Designing an antibody against an RNA-binding S4 domain protein

The target, an RNA-binding S4 domain-containing protein from a candidate division Zixibacteria bacterium, posed a problem of mixed chemistry. Its site combined lysines and acidic residues with aromatic and aliphatic side chains, so a binder had to accommodate both signs of charge as well as nonpolar surface.

Target sequence: MRIDDYLSTVFLIKRRTVAKDWIQAGKVRLNGGRTKPGHDVNAGDLIEIYYKNHKLKVEVLEVPGKSIPKAQAENYYKPIEDLEV

Starting antibody Fv: VH: DVQLQESGPSLVKPSQTLSLTCSVTGDFTFRRIRSWIRKFPGNRLEYMGYVDYDDDKYYNPSLKSRISITRDTSKNQYYLDLNSVTTEDTATYYCANAGGDYWGQGTLVTVSA VL: DIVLTQSPATLSVTPGNSVSLSCRASQSLDKDLHWYQQKSHESPRLLIKFASRSMSGIPSRFSGSGSGTDFTLSINSVETEDFGMYFCQQAGSDPATFGGGTKLEIK

Computed backbone of the complex, before any changes:
């Protein structure tokens, strides 16, 4: 699954188009590095997301095969760091 | 150490509102989704609903007209209100993380005249 | 709602023996099936996510398998601490639903 699709599917970023923009703006890191919207995500990957006032780092636990209920998003990633900035 | 703790009355009369509080310690994650689940006599579990970090709510359609789930983020507390209870609402009530990794110890609520 | 049917309802076993607990879904879940243990006077404990992914700290004697509609929780060499209720849960479709449970008891 593409990282832009993953981020929206697990509700870390509200829409896929917003996820693409953030990735291209460098607000999303994959395994410590800059990435592209079309890069595939795998279990064990580390994703950092720079929200306006908040940095989140997650480990990918599972990649969804389909749309999921929002409450189930927490089955797919594990917060590693959750910092107010 | 993450802990969830349910609190509220253990006995409620029919037609009243059941009100419970879930107090959370040791987990200050901003993007947390908390759920309420109940276990009836006879070991049947029912998912009641959740409130998420955007204050969006989901209620099981079986309860939608009677249930309200709210939160106070400053206290890290989550609330369940269930209106117009009957004896069929007698159950052990749990709060939990939506991912199921942490549950409260549960509180038994008996609905009886 | 997705109905989960667990069997058997009660499973009597001598410690040291192995058992399998069944969960069947009314429609395909792919791998979106989770297993919980609940001992007397305790809250549910998550054992397995996504049919086969063991949670951190769960003894290796617990394993899950299956996909689609048929799922199994296996306990290899049951220990006395394993007796209690076991529930399967789906959460891929709202509302999340639970199976009726299997009681694992000493023979």
């Amino acid at each position: 699954m593409r990282i832009d699709d993953y981020l929206s599917t697990v509700f870390l970023i509200k829409r896929r188009t917003v996820a693409k923009d953030w990735i291209q703006a460098g607000k999303v890191r994959l395994n410590g590095g800059r990435t592209k919207p079309g890069h595939d995500v795998n279990a064990g990957d580390l994703i950092e997301i720079y929200y306006k006032n908040h940095k989140l780092k997650v480990e990918v636990l599972e990649v969804p095969g389909k749309s999921i209920p929002k409450a189930q998003a927490e089955n797919y990633y594990k917060p590693i760091e959750d910092l107010e900035v | 150490d993450v802990q969830l703790q349910e609190s509220g009355p253990s006995l409620v009369k029919p037609s009243q509102t059941l009100s419970l509080t879930c107090s959370v310690t040791g987990d200050f994650t901003f993007r947390r989704i908390r759920s309420w689940i109940r276990k009836f006599p006879g070991n049947r579990l029912e998912y009641m609903g959740y409130v998420d970090y955007d204050d969006d709510k989901y209620y099981n359609p079986s309860l939608k007209s009677r249930i309200s789930i709210t939160r106070d983020t400053s206290k890290n507390q989550y609330y369940l209100d269930l209106n117009s209870v009957t004896t069929e609402d007698t159950a052990t009530y749990y709060c939990a993380n939506a991912g199921g990794d942490y549950w409260g110890q549960g509180t038994l609520v008996t609905v009886s005249a | 709602d997705i109905v989960l049917t667990q069997s058997p309802a009660t499973l009597s076993v001598t410690p040291g023996n192995s058992v399998s607990l069944s969960c069947r879904a009314s429609q395909s879940l792919d791998k979106d099936l989770h297993w919980y243990q609940q001992k007397s006077h305790e809250s549910p404990r998550l054992l397995i996510k996504f049919a086969s992914r063991s949670m951190s700290g769960i003894p290796s004697r617990f394993s899950g398998s299956g996909s689609g509609t048929d799922f199994t929780l296996s306990i290899n060499s049951v220990e006395t601490e394993d007796f209690g209720m076991y529930f399967c849960q789906q959460a891929g479709s709202d509302p999340a639903t639970f199976g009726g449970g299997t009681k694992l008891e000493i023979k």

All structures and binding effects here came from computation rather than measurement. Antibody residues are marked VH or VL and numbered sequentially along each chain; unmarked residues belong to the target. Each variant was built on and compared with the baseline, the best design up to that point.

1. VH F30R with VL G92L left predicted binding essentially unchanged. The arginine kept the phenylalanine's contacts with His54 and Asp82 and added salt bridges to Asp82 and Glu84, while the leucine only grazed the target. Loss of the bridge from VL Lys31 to Glu62 may have offset this.

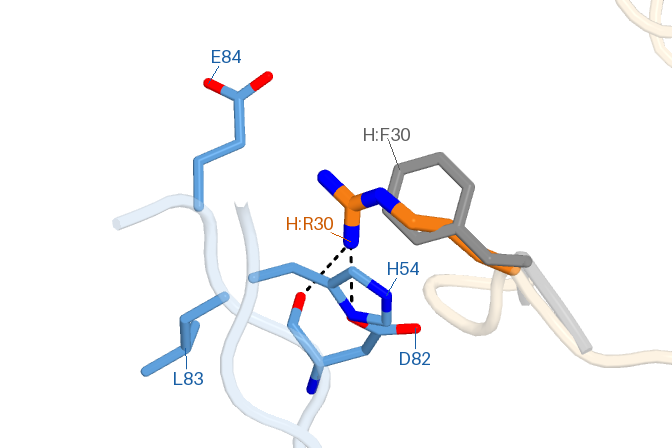
VH F30R near His54, Asp82 and Glu84, with the old side chain gray, the new one orange and target residues blue. In every panel, a dashed line is a polar contact in that particular model; the description keeps to bonds found in a majority of the models.

2. VL D32N and R53N together had a neutral predicted effect. VL Arg53 gave up its salt bridge to Glu62 and its hydrogen bond to the Leu61 backbone, suggesting that neither was essential. VL position 32 remained marginal.

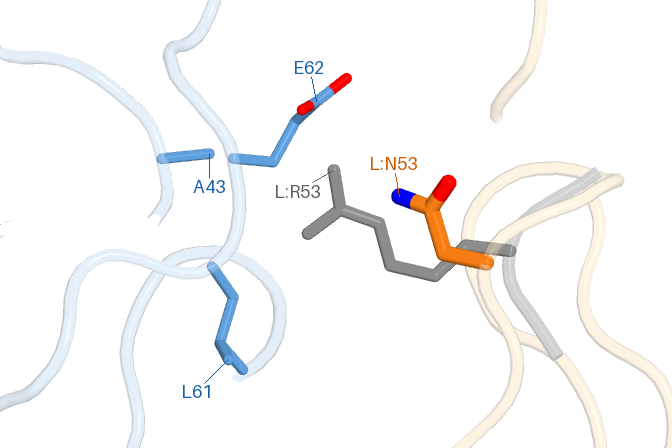
VL R53N beside Leu61 and Glu62.

3. VL K49G plus A91R was predicted to impair binding severely. VL Lys49 had hydrogen-bonded to Asn75, and VL Ala91 had rested against Gln72. No reliable complex emerged, so crowding by the long arginine, or loss of the lysine's bond, could only be conjectured.

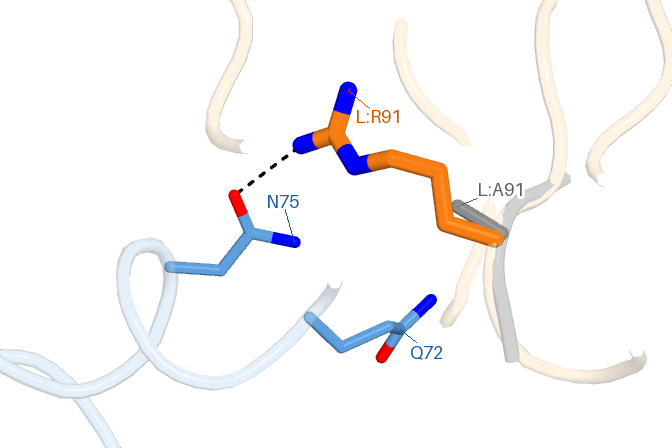
VL A91R with Gln72 and Asn75.

4. Combining VH I33D with VL R53I and G92P gave a large predicted loss. VH Ile33 had lain against Lys70 and Ala71, and an aspartate there may have been repelled by nearby Glu74. The binding geometry was too uncertain to check this or to assess the VL mutations.

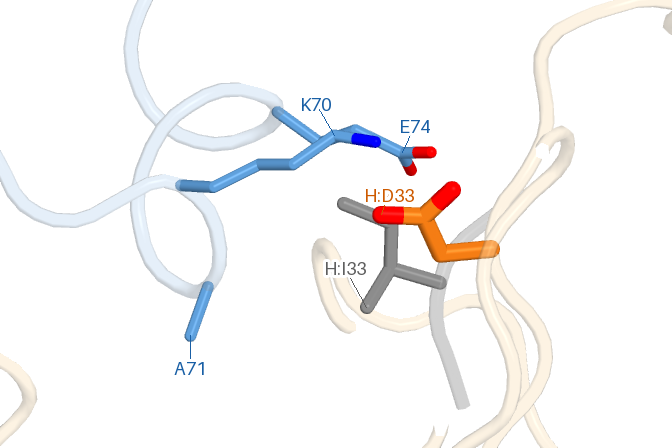
VH I33D among Lys70, Ala71 and Glu74.

5. With VH G99A and VL A91V, the modelled interaction got stronger, and this became the baseline. The alanine leaned on Glu74 while its backbone hydrogen bond moved from Glu74 to Asn75; the valine stayed against Gln72. VL His34 gained hydrogen bonds to Gln72 and Asn75, and VL Asp32 paired with Lys66. Slightly larger side chains may have seated the target helix more snugly.

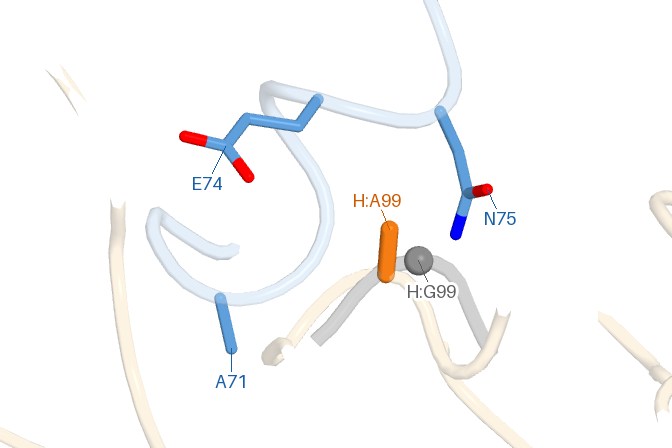
VH G99A beside Ala71, Glu74 and Asn75.

6. VH T29I with VL R53Q and G92L was predicted to boost binding, and all three were kept. Where threonine had hardly reached the target, isoleucine lay along Pro79, Glu81 and Asp82, plausibly burying more of that strand. The glutamine replaced a salt bridge to Glu62 with a hydrogen bond, and the leucine stayed peripheral. Their individual contributions were not separated.

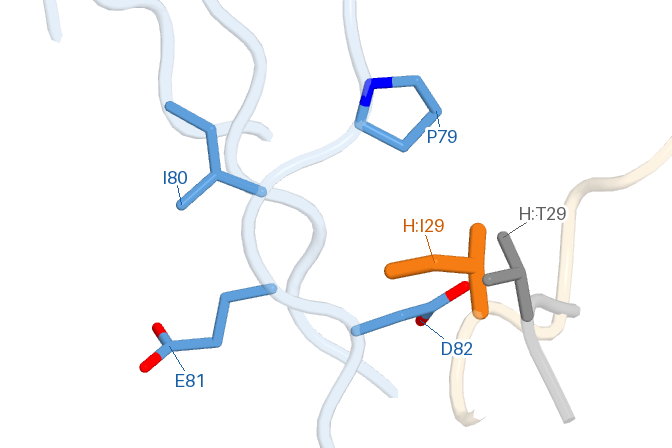
VH T29I along Pro79, Ile80, Glu81 and Asp82.

7. For VH Y50L with VL K31Y and F50H, the predicted effect was strongly negative. VH position 50 lost contact with Lys70, and VL position 31 lost its salt bridge to Glu62. The histidine bonded to Glu62 but left Asn75. The original aromatic rings probably covered the helix better.

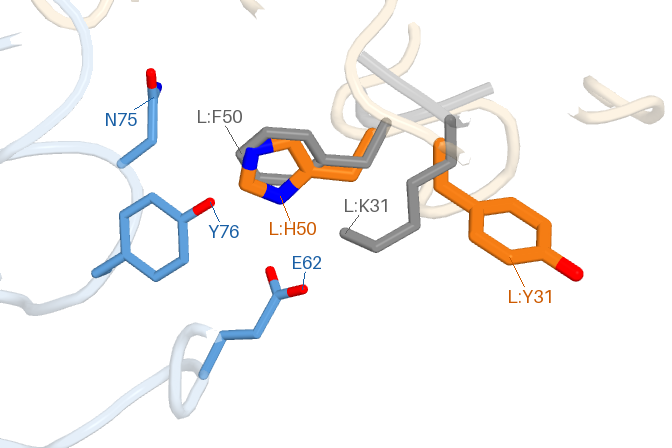
VL F50H and K31Y with Glu62, Asn75 and Tyr76.

8. VH R32K and D54L with VL Q53R were predicted to diminish binding. The lysine retained the salt bridge to Glu74, the leucine lost only a faint contact with Lys14, and the restored arginine again engaged Leu61 and Glu62. These contacts did not explain the decline.

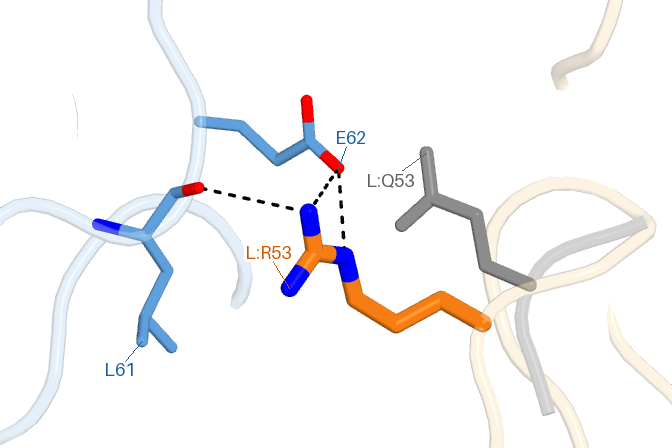
VL Q53R next to Leu61 and Glu62.

9. VH I33Y and D56E produced a predicted loss. The tyrosine extended beyond Lys70 to Ala73 and Glu74, and the glutamate preserved the salt bridge to Lys70. Broader contact was therefore no guarantee of benefit, and the cause remained unclear.

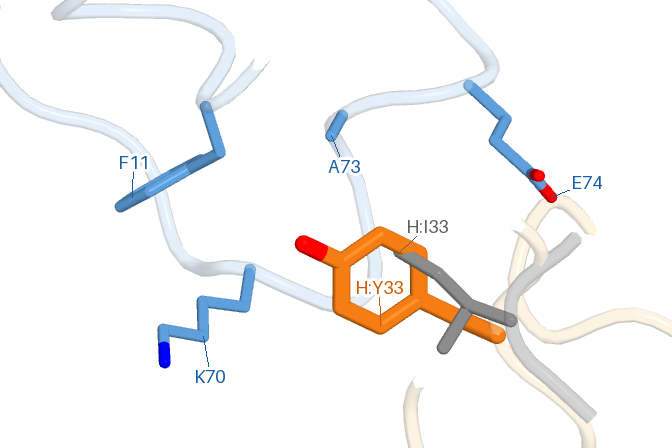
VH I33Y with Lys70, Ala73 and Glu74.

10. Pairing VH F30L with I33Y made little predicted difference, so the baseline stood. The leucine met Pro79 and Ile80 but lacked the earlier backbone bond to Asp82, and the tyrosine again reached Ala73 and Glu74. VH Arg31 took over the Glu74 salt bridge from VH Arg32, suggesting a compensating shift of the loop.

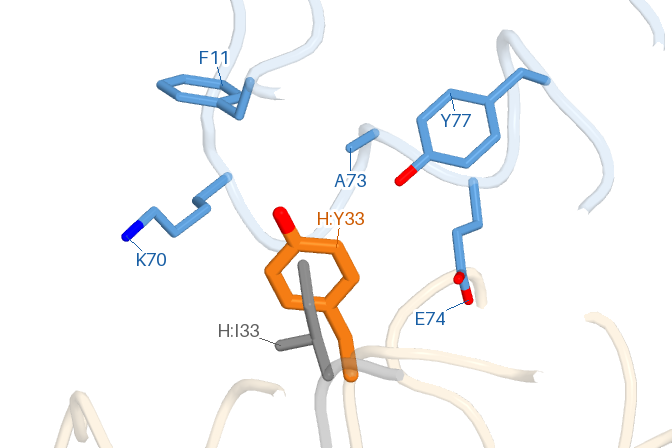
VH I33Y amid Phe11, Lys70, Ala73, Glu74 and Tyr77.

11. VH R31I and Y53F with VL S93T brought a predicted gain and formed the new baseline. The arginine had hydrogen-bonded to Tyr51; isoleucine instead nestled among Leu56, Tyr77 and Pro79, keeping the backbone bond to Asp82. The phenylalanine traded a hydrogen bond to the Phe11 backbone for contact with Leu12 and Tyr51, while the threonine only brushed Pro69. Together, the VH mutations seemed to match a hydrophobic patch better.

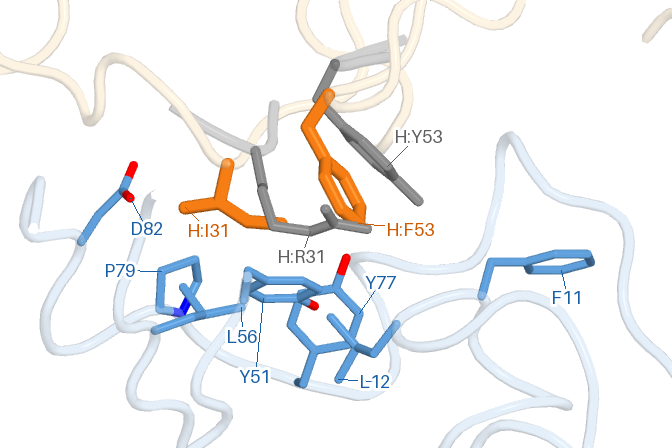
VH R31I and Y53F with Leu12, Tyr51, Leu56, Tyr77 and Pro79.

12. After VH F53Y and VL D32L, the modelled interaction was about as strong, and neither was adopted. The tyrosine regained its bond to Phe11, and the leucine forfeited a salt bridge to Lys66. New bridges from VH Asp52 and VH Asp54 to Lys14 may have compensated.

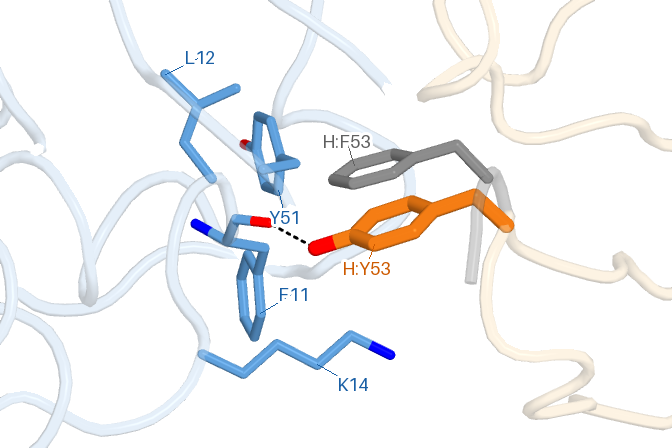
VH F53Y near Phe11, Leu12, Lys14 and Tyr51.

13. VH F30L and I33Y, repeated on the newer baseline, were predicted to impair binding sharply. The leucine lost the ring's contact with Tyr51, while the tyrosine added contact with Glu74. This pair had been neutral in variant 10, perhaps because VH Arg31 was then available to support a rearranged loop.

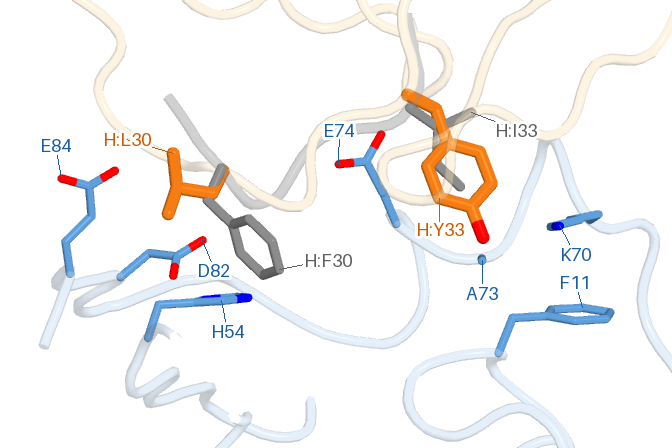
VH F30L and I33Y with His54, Lys70, Glu74 and Asp82.

14. VH F30K, I31V and I33L made the modelled interaction weaker. The lysine reached Glu84 but left Tyr51, and the shorter valine touched Tyr51 but lost Tyr77, Pro79 and Asp82. The leucine still met Lys70, although VH Asp56 no longer bridged to it. Poorer filling of the hydrophobic patch was one plausible cause.

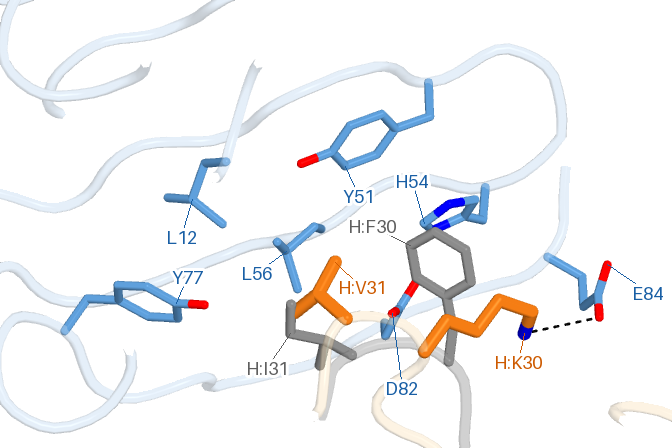
VH I31V and F30K with Tyr51, Leu56, Tyr77, Asp82 and Glu84.

15. VH I31T with VL D30N and D32Y led to a large predicted loss. Of the isoleucine's partners, the smaller, polar threonine kept only Leu56, and the VL mutations removed the salt bridges to Lys66. Lost burial, lost charge pairing or both could have been responsible.

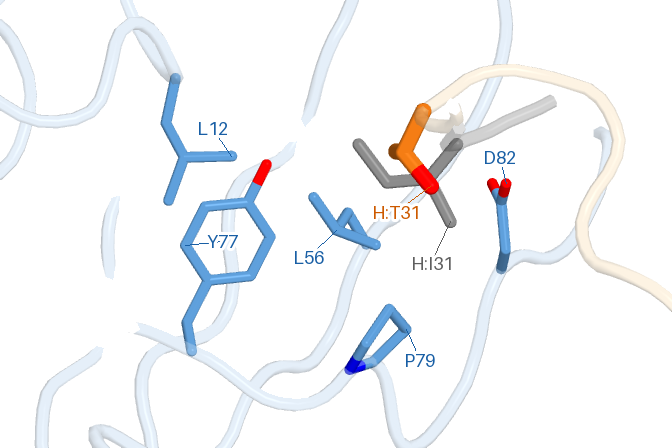
VH I31T among Leu56, Tyr77, Pro79 and Asp82.

16. VH D56I with VL F50Y and T93Y was predicted to diminish binding greatly. Isoleucine could not replace the aspartate's salt bridges to Lys14 and Lys70, a likely cost, though not an isolated one. VL Tyr50 kept the ring's contacts and added a hydrogen bond to Tyr76, while VL Tyr93 found no lasting partner.

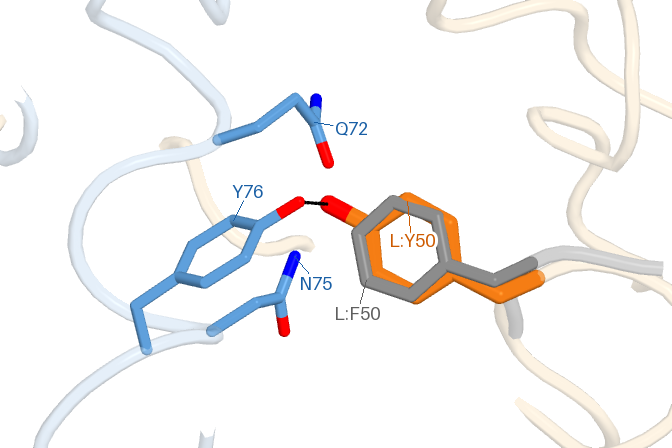
VL F50Y beside Gln72, Asn75 and Tyr76.

17. The predicted effect of VH F30A and F53Y with VL D30S was negative. The alanine held the backbone bond to Asp82 but lost the ring's contacts with Tyr51 and His54. The tyrosine left Leu12 and Tyr51, and the serine released Lys66, so both nonpolar and ionic losses probably contributed.

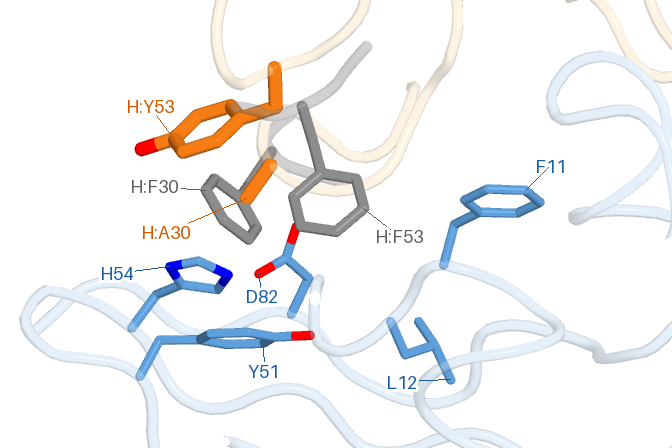
VH F30A and F53Y with Leu12, Tyr51, His54 and Asp82.

Variant 11 was the best design overall, with a large predicted gain over the start and a confidently modelled interface. It carried VH T29I, R31I, Y53F and G99A, together with VL R53Q, A91V, G92L and S93T.

Final design: VH: DVQLQESGPSLVKPSQTLSLTCSVTGDFIFIRIRSWIRKFPGNRLEYMGYVDFDDDKYYNPSLKSRISITRDTSKNQYYLDLNSVTTEDTATYYCANAAGDYWGQGTLVTVSA VL: DIVLTQSPATLSVTPGNSVSLSCRASQSLDKDLHWYQQKSHESPRLLIKFASQSMSGIPSRFSGSGSGTDFTLSINSVETEDFGMYFCQQVLTDPATFGGGTKLEIK

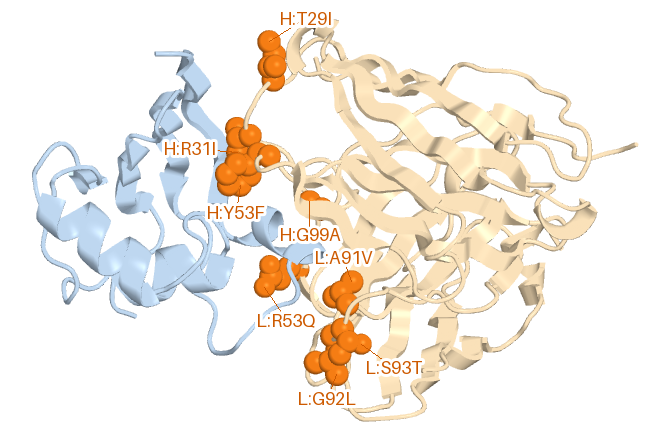
The final complex, with the target pale blue, the antibody pale orange and side chains that differ from the start as orange spheres.

The predictions favored a hydrophobic VH surface flanked by matched charges, although mutations always came in groups, so single-position preferences remained inferences. VH Phe28, VH Phe30 and VH Ile31 covered the target's strands, with backbone bonds to Asp82. An aromatic ring suited VH position 53, and isoleucine suited VH position 33. Aspartates at VH 52 and 56 served Lys70, the latter also Lys14; those at VL 30 and 32 met Lys66, and VH Arg32 paired with Glu74. Along the helix, the preferred set was VH Tyr50 and VL Phe50 for aromatic contact, compact VH Ala99 and VL Val91, and VL His34 and VL Lys49 for hydrogen bonds. VL position 53 did not appear to need a charge.

On this interface, the predictions disfavored combinations that shrank VH 30 or 31, stripped the acids facing the target's lysines, replaced both position 50 rings, or put charge at VH 33 or VL 91. Tyrosine at VH 33 was at best part of a neutral change.